Side-chain changes in a nanobody designed against bacteriohemerythrin

The target was bacteriohemerythrin, a bacterial protein of the helical, iron-containing hemerythrin family.

Target sequence: MQRFAWTEQLQTGVPMIDIQHKELVCAVNDLADAIEQGRGSAAIKQLIAFMKYYAEWHFGNEESCAEKYQCPLAEVNRCAHKQFIEMIEELQQQYRDSQADAAIATQIHGKLADWLVNHIMKIDKQIGQHICAHASG

Starting nanobody (the binder): QVQLQESGGGLVQSGGSLRLSCAASRNISSFPDVGWYRQAPGNQRELVASIYLLGGILYVDSVKGRFTISRDIAENTVYLQMNSLNPEDTAVYYCKGQEYTGRGLFDYWGKGTQVTVSS

The predicted pose of the binder on its target:
Amino acid sequence: MQRFAWTEQLQTGVPMIDIQHKELVCAVNDLADAIEQGRGSAAIKQLIAFMKYYAEWHFGNEESCAEKYQCPLAEVNRCAHKQFIEMIEELQQQYRDSQADAAIATQIHGKLADWLVNHIMKIDKQIGQHICAHASG
Amino acid sequence: QVQLQESGGGLVQSGGSLRLSCAASRNISSFPDVGWYRQAPGNQRELVASIYLLGGILYVDSVKGRFTISRDIAENTVYLQMNSLNPEDTAVYYCKGQEYTGRGLFDYWGKGTQVTVSS
């Protein structure tokens, strides 16, 4: 199962956001470890719920920063965050409905990992760039 | 309601050390962010260090290498070990916890503890 290493290329330049992103990458990898180790469905459900909670908290911080500095992508970012949370909720329901099917757990991990890295690279880095340019002025 | 209580402040000579404690009335492992802030007279309150839920740590550059944030989940306490103190570190130090409530971010602050570093 794929693991994502946190690299400096994922940095937005905003230290608070970068550390929170690093923790999210770690959480995604922890989910992969739990699935491959055959940990029970209760542990996997807890890890997914934790990732959702942490993501919501992190999105709140990121959205507050983007609003404070009037980033052009602030609304696009907010919409992307809402869609991600809705996706997690749908996948959690599918996992419960499948009676904790391991293939669904693997699918959840893949979608979370892909979304997170793509979102950072396409949106969060631009927000970070804007914040850094305008915090000095 | 969450209550945070700081202790361990005081007067210390330049080059000395202090250890601050922040005791929480609720499980600190439920907070994504617990940290220390400080406010010197005439200044804004500024971040000193934060510890995040998965163990990630952020330090402001001016304390890096001198201060260490840690937590003891069993004692429900966050610590700030402050070494190599200088007069610029003189401030009231505050503990802060932050969580998400579904309606947004919510901050909990302690009342603060005075740290005074004499030359």

The site lay on target helices, with Met16, Ile19 and Glu23 on one stretch and the aromatic residues Phe50, Tyr53, Tyr54 and Trp57 on another. Residues are numbered sequentially along each chain, not by an antibody scheme. All structures and binding outcomes here were computed, and none was measured. Each variant was built on and compared with the reference, the best design up to that point, and every change was in the binder.

Variant 1. Tyr52Phe + Tyr100Met altered a CDR2 residue resting on target Ile19 and Trp57, and a CDR3 residue against target Glu56 and Trp57. The modelled interface improved, and this became the reference. Phe52 additionally reached target Met16 and Gln20, while Met100 kept the earlier contacts, including a backbone hydrogen bond to target Tyr53. Removing a hydroxyl may have suited the largely nonpolar surroundings of position 52, but neither change was tested alone.

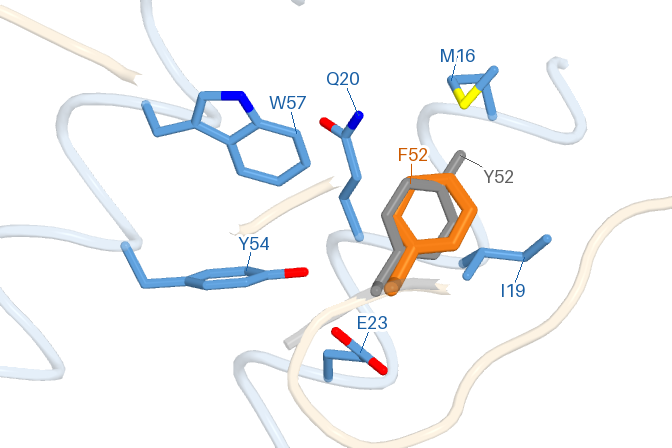
Tyr52Phe near target Met16, Ile19, Gln20 and Trp57, with the old side chain gray, the new one orange and target residues blue. These views use one predicted model apiece and draw its polar contacts as dashes; the text counts only contacts that most of the models share.

Variant 2. Gly55His + Gly56Arg replaced two CDR2 glycines whose backbones hydrogen-bonded to target Glu23. The calculation strongly disfavored the pair and found no reliable binding arrangement. Glycine permits tight turns and close approach, which these large side chains probably obstructed.

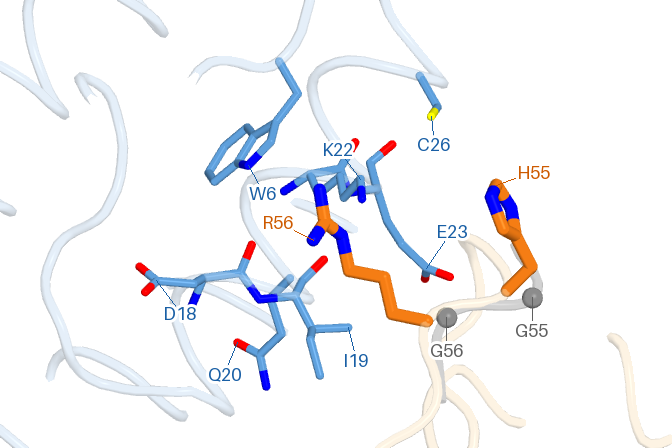
Gly55His + Gly56Arg laid onto the earlier design's pose, near target Ile19, Lys22 and Glu23.

Variant 3. Gly56Val + Gln98Glu changed one of those glycines and a CDR3 glutamine that hydrogen-bonded to target Trp57 and Asn61. By the model, the variant was much less likely to bind, and its placement was uncertain. Branching in the turn or a new negative charge at position 98 could each have been responsible.

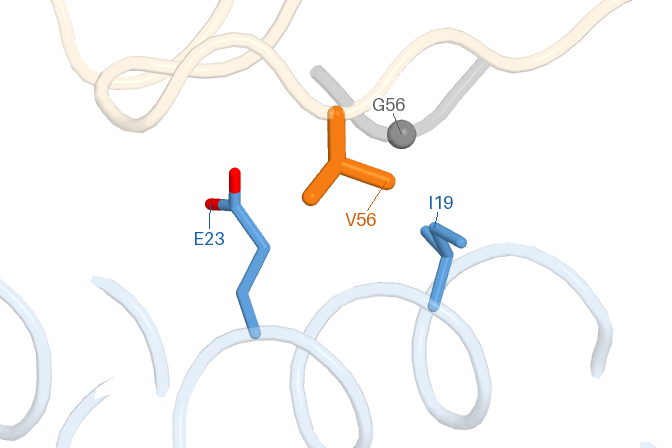
Gly56Val beside target Ile19 and Glu23.

Variant 4. Leu105Thr shortened a CDR3 side chain lying against target Gly60 and Asn61. The modelled interface deteriorated sharply. Thr105 held no consistent contact, suggesting that the smaller, more polar residue could not cover the same surface.

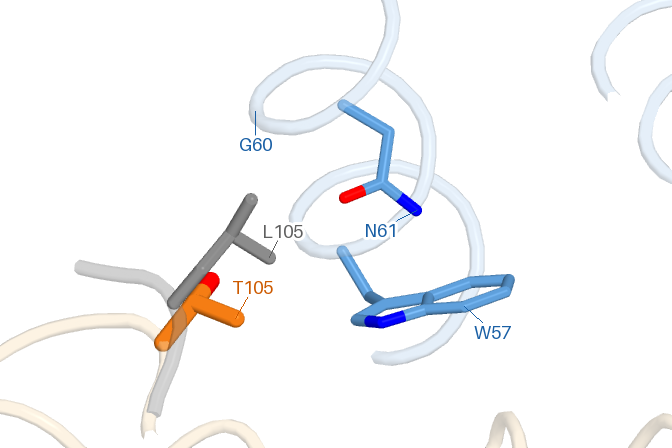
Leu105Thr near target Trp57, Gly60 and Asn61.

Variant 5. Pro32Leu + Asp33Ser changed CDR1, where the proline touched target Tyr53 and Trp57 and the aspartate touched target Trp57. The result was far inferior by the score. No dependable pose emerged, so contacts could not explain the loss or assign it to either change.

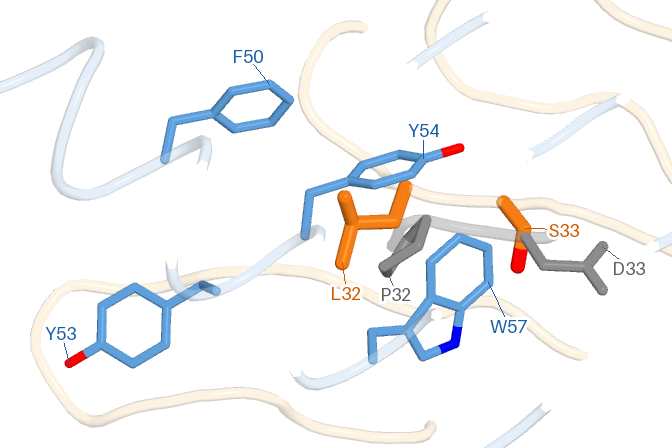
Pro32Leu + Asp33Ser near target Phe50, Tyr53, Tyr54 and Trp57.

Variant 6. Asp33Val alone replaced the carboxylate next to target Trp57. The calculation favored it, and it was carried forward. Val33 touched the same residue, so the gain probably came from placing a small hydrocarbon group against the indole ring, where a charge would be costly to shield from water.

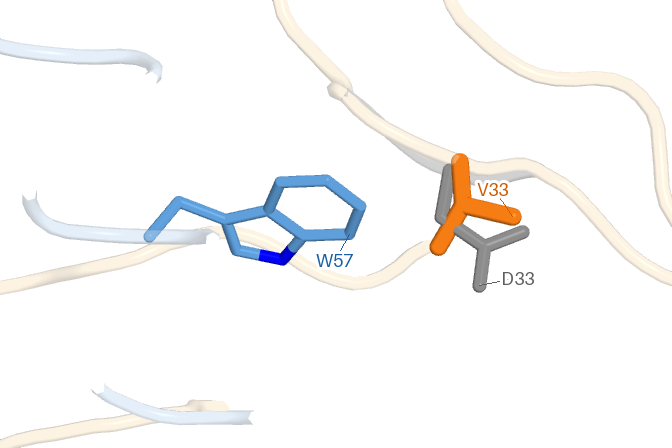
Asp33Val beside target Trp57.

Variant 7. Pro32Phe + Leu53Val changed the CDR1 proline on target Tyr53 and Trp57, and a CDR2 leucine that touched target Phe50 and Tyr54 and bonded through its backbone to target Glu23. The model rated this design more likely to bind, making it the new reference. Phe32 met all four target aromatics, while Val53 kept its two aromatic neighbors but not the bond. Broader ring packing plausibly outweighed several losses, including hydrogen bonds from binder Gln98 to target Asn61 and from binder Met100 to target Tyr53, although the two changes were not separated.

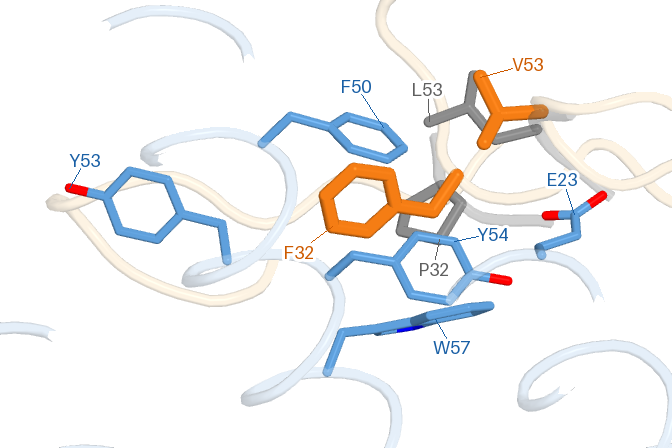
Pro32Phe + Leu53Val among target Glu23, Phe50, Tyr53, Tyr54 and Trp57.

Variant 8. Leu58Trp + Gly102Lys enlarged a CDR2 residue on target Ile19 and a CDR3 residue that only grazed target Tyr53. The score was essentially unchanged, and the reference was retained. Trp58 added target Met16, and Lys102 settled against target Tyr53. These contacts may have been too peripheral to matter, or their effects may have cancelled.

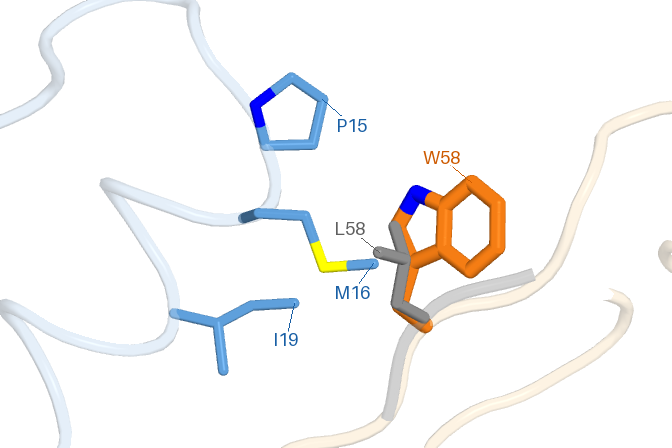
Leu58Trp near target Pro15, Met16 and Ile19.

Variant 9. Gly55Tyr + Leu58Glu replaced a glycine bonded to target Glu23 and the leucine on target Ile19. The pair was expected to hurt binding severely, and the model could not place the nanobody with confidence. The ring may have crowded the turn, and the carboxylate was probably a poor partner for an isoleucine.

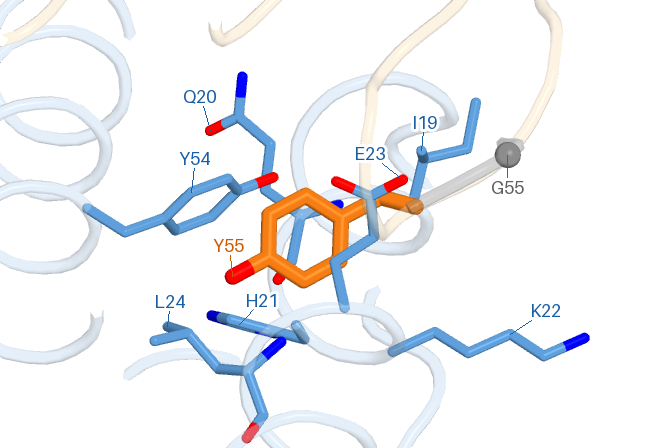
Gly55Tyr laid onto the earlier design's pose, near target Ile19, Gln20, Glu23 and Tyr54.

Variant 10. Met100Tyr + Gly102Lys changed the methionine on target Glu56 and Trp57 and the glycine at the edge of target Tyr53. The variant was superior by the score and became the reference. The restored Tyr100 lay against all three residues and hydrogen-bonded to target Glu56, while Lys102 contacted target Tyr53. The lysine had brought no net gain in variant 8, which pointed toward the tyrosine's ring and hydroxyl without isolating their effect.

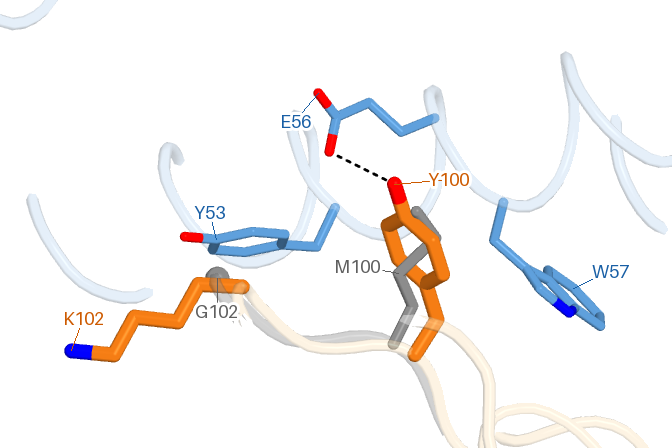
Met100Tyr + Gly102Lys near target Tyr53, Glu56 and Trp57.

Variant 11. Phe52Ile removed a ring that by then touched target Ile19, Gln20, Glu23 and Trp57. By the model, binding became far less likely. The nanobody adopted a different pose, with Ile52 against target Cys26. Hydrophobicity alone was apparently insufficient, and a flat ring seemed necessary to span the two stretches of helix.

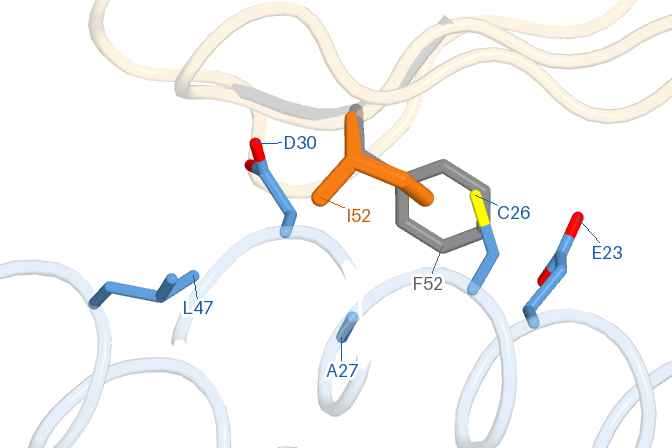
Phe52Ile with the old binder laid onto the new pose, near target Glu23, Cys26 and Ala27.

Variant 12. Gly56Thr + Ile57Leu changed a glycine bonded to target Glu23 and its neighbor, which scarcely reached target Ile19. The modelled interface deteriorated. Thr56 nevertheless kept the backbone bond, added another hydrogen bond to target Glu23 and touched target Ile19, while Leu57 stayed marginal. The contacts did not explain the decline, though strain in the turn would fit all three replacements of Gly56.

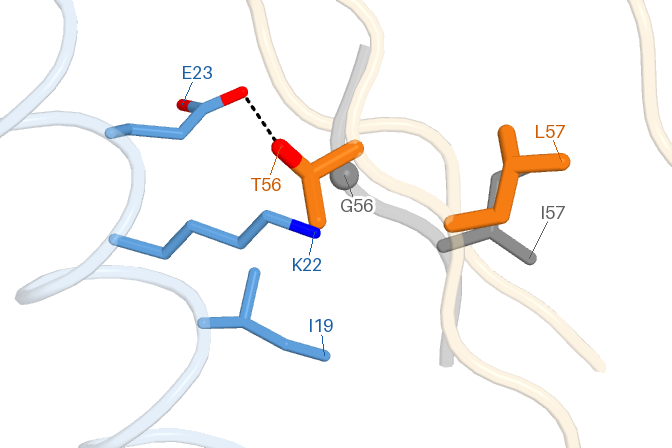
Gly56Thr + Ile57Leu near target Ile19, Lys22 and Glu23.

Variant 13. Phe32His exchanged the ring that contacted target Phe50, Tyr53, Tyr54 and Trp57. This was heavily disfavored by the calculation. His32 retained only target Trp57, and binder Tyr100 lost its bond to target Glu56. The smaller, more polar ring evidently filled this aromatic patch poorly.

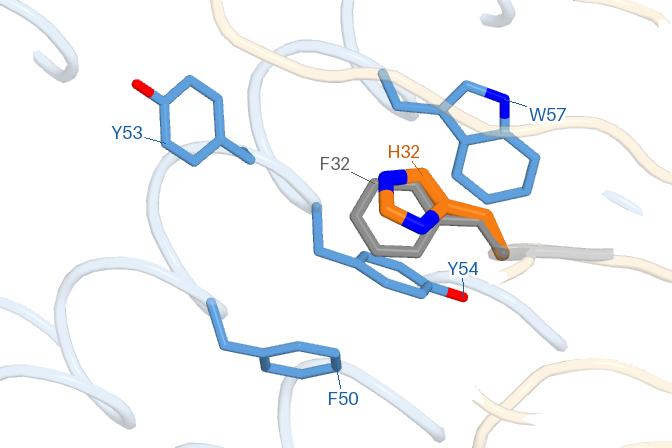
Phe32His among target Phe50, Tyr53, Tyr54 and Trp57.

Variant 14. Leu58Gly + Tyr100Gln removed the side chain on target Ile19 and the ring on target Tyr53, Glu56 and Trp57. The design was markedly inferior by the score. Gly58 hardly reached its former partner, and Gln100 kept both aromatic neighbors but lost target Glu56. Reduced packing at either position could have accounted for the result.

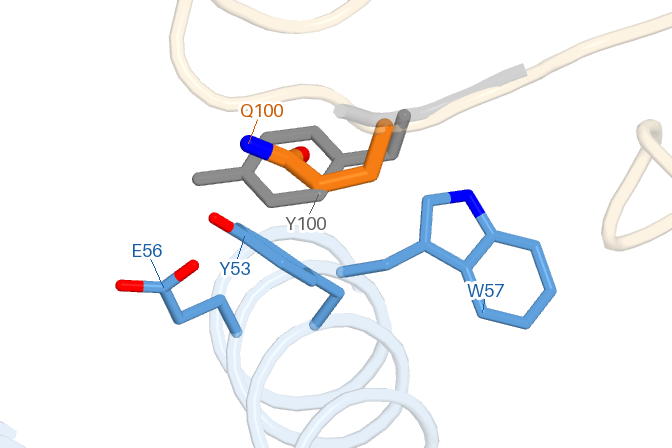
Tyr100Gln near target Tyr53, Glu56 and Trp57.

Variant 15. Val33Phe + Val53Lys replaced two valines, the first on target Trp57 and the second on target Phe50 and Tyr54. The modelled interface deteriorated greatly. Phe33 still touched target Trp57, but Lys53 left both rings and made only a backbone bond to target Glu23. A charge probably suited that nonpolar patch badly, and extra bulk at position 33 may have contributed.

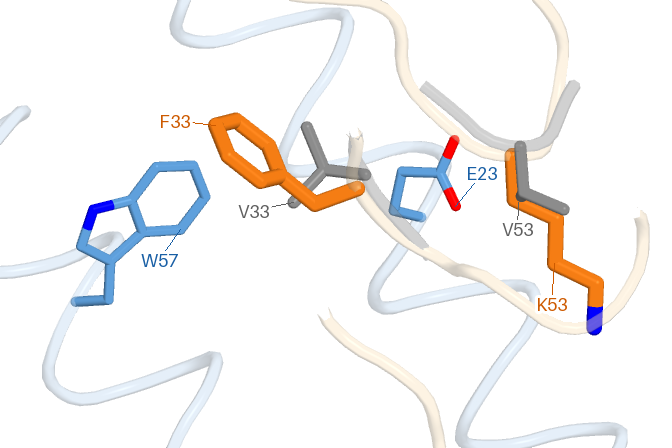
Val33Phe + Val53Lys with the old binder laid onto the new pose, near target Glu23 and Trp57.

Variant 16. Tyr100Ile + Thr101Leu changed the tyrosine bonded to target Glu56 and a threonine that just brushed target Tyr53. The calculation disfavored them by a wide margin. Ile100 moved onto target Phe50, Tyr53 and Tyr54, binder Val53 lost its aromatic contacts, and Leu101 remained marginal. The branched residue at position 100 may have pulled the interface out of register.

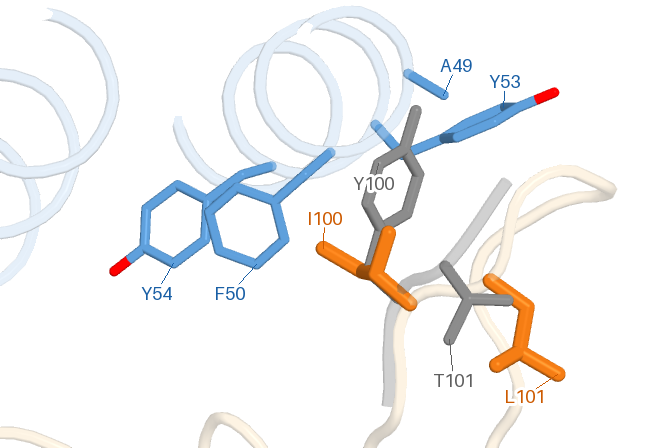
Tyr100Ile + Thr101Leu with the old binder laid onto the new pose, near target Phe50, Tyr53 and Tyr54.

Variant 17. Leu54His + Thr101Ile replaced a CDR2 leucine on target Glu23 and Phe50, and the threonine at the fringe of target Tyr53. The model judged the variant much less likely to bind. The pose shifted, with His54 hydrogen-bonding to target Glu23 and Asp30 but leaving target Phe50, and Ile101 making no stable contact. Binder Phe32, Val33 and Phe52 each lost a partner, suggesting that the new bonds did not repay the disturbed packing.

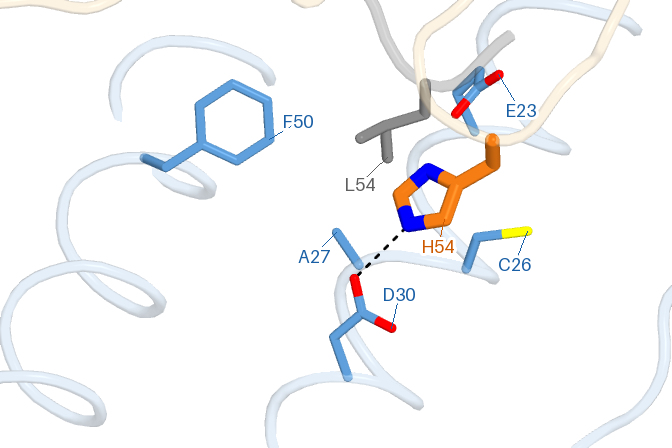
Leu54His near target Glu23, Cys26, Asp30 and Phe50.

Variant 18. Tyr100Pro removed the ring on target Tyr53, Glu56 and Trp57, together with its hydrogen bond. It was expected to hurt binding substantially. Pro100 made no lasting contact, probably because it lacked the necessary reach and constrained the loop.

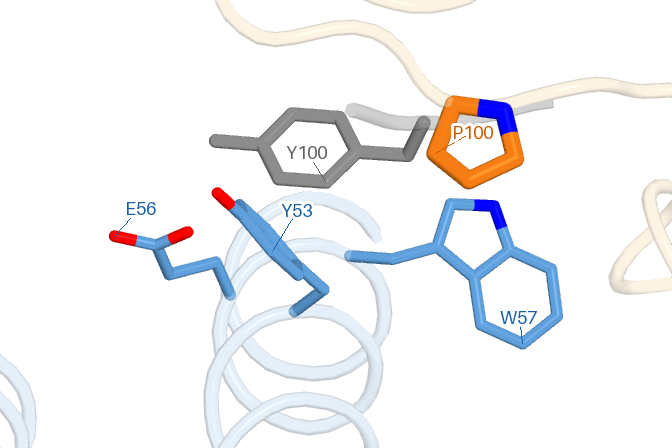
Tyr100Pro near target Tyr53, Glu56 and Trp57.

The best design was variant 10, which was far superior to the start by the score and had a confidently predicted interface. It carried Pro32Phe + Asp33Val + Tyr52Phe + Leu53Val + Gly102Lys, with position 100 returned to tyrosine.

Final sequence: QVQLQESGGGLVQSGGSLRLSCAASRNISSFFVVGWYRQAPGNQRELVASIFVLGGILYVDSVKGRFTISRDIAENTVYLQMNSLNPEDTAVYYCKGQEYTKRGLFDYWGKGTQVTVSS

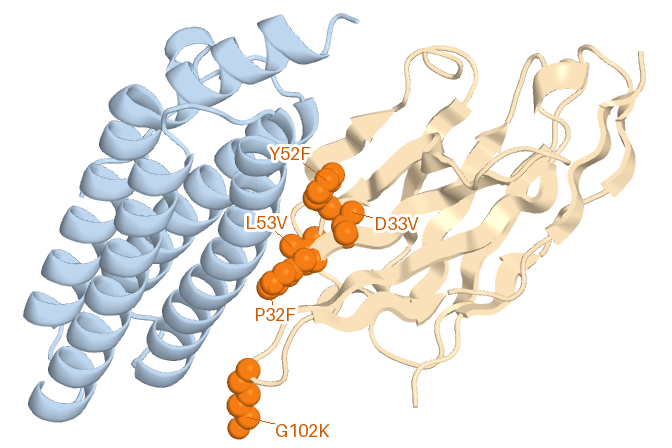
The whole final complex, with the target pale blue, the binder pale orange and side chains that differ from the start as orange spheres.

The predictions favored nonpolar coverage of target Phe50, Tyr53, Tyr54 and Trp57. On the binder, this meant phenylalanine at 32, a small hydrophobic residue at 33 and aliphatic residues at 53 and 54. They also favored phenylalanine at binder position 52, bridging target Ile19 and Trp57, and tyrosine at 100, bonded to target Glu56, although methionine was tolerated there. Target Glu23 was best met by the backbone of binder Leu54, Gly55 and Gly56. Binder Leu58, Gln98 and Lys102 completed the interface, and Leu105 appeared worth keeping despite making no firm contact in the final model.

The calculations argued against replacing either CDR2 glycine, exchanging the rings at binder positions 32, 52 and 100 for smaller polar or branched residues, and putting charge against the target's nonpolar patches, though several of these lessons came from paired changes. Extra hydrogen bonds were not in themselves expected to help.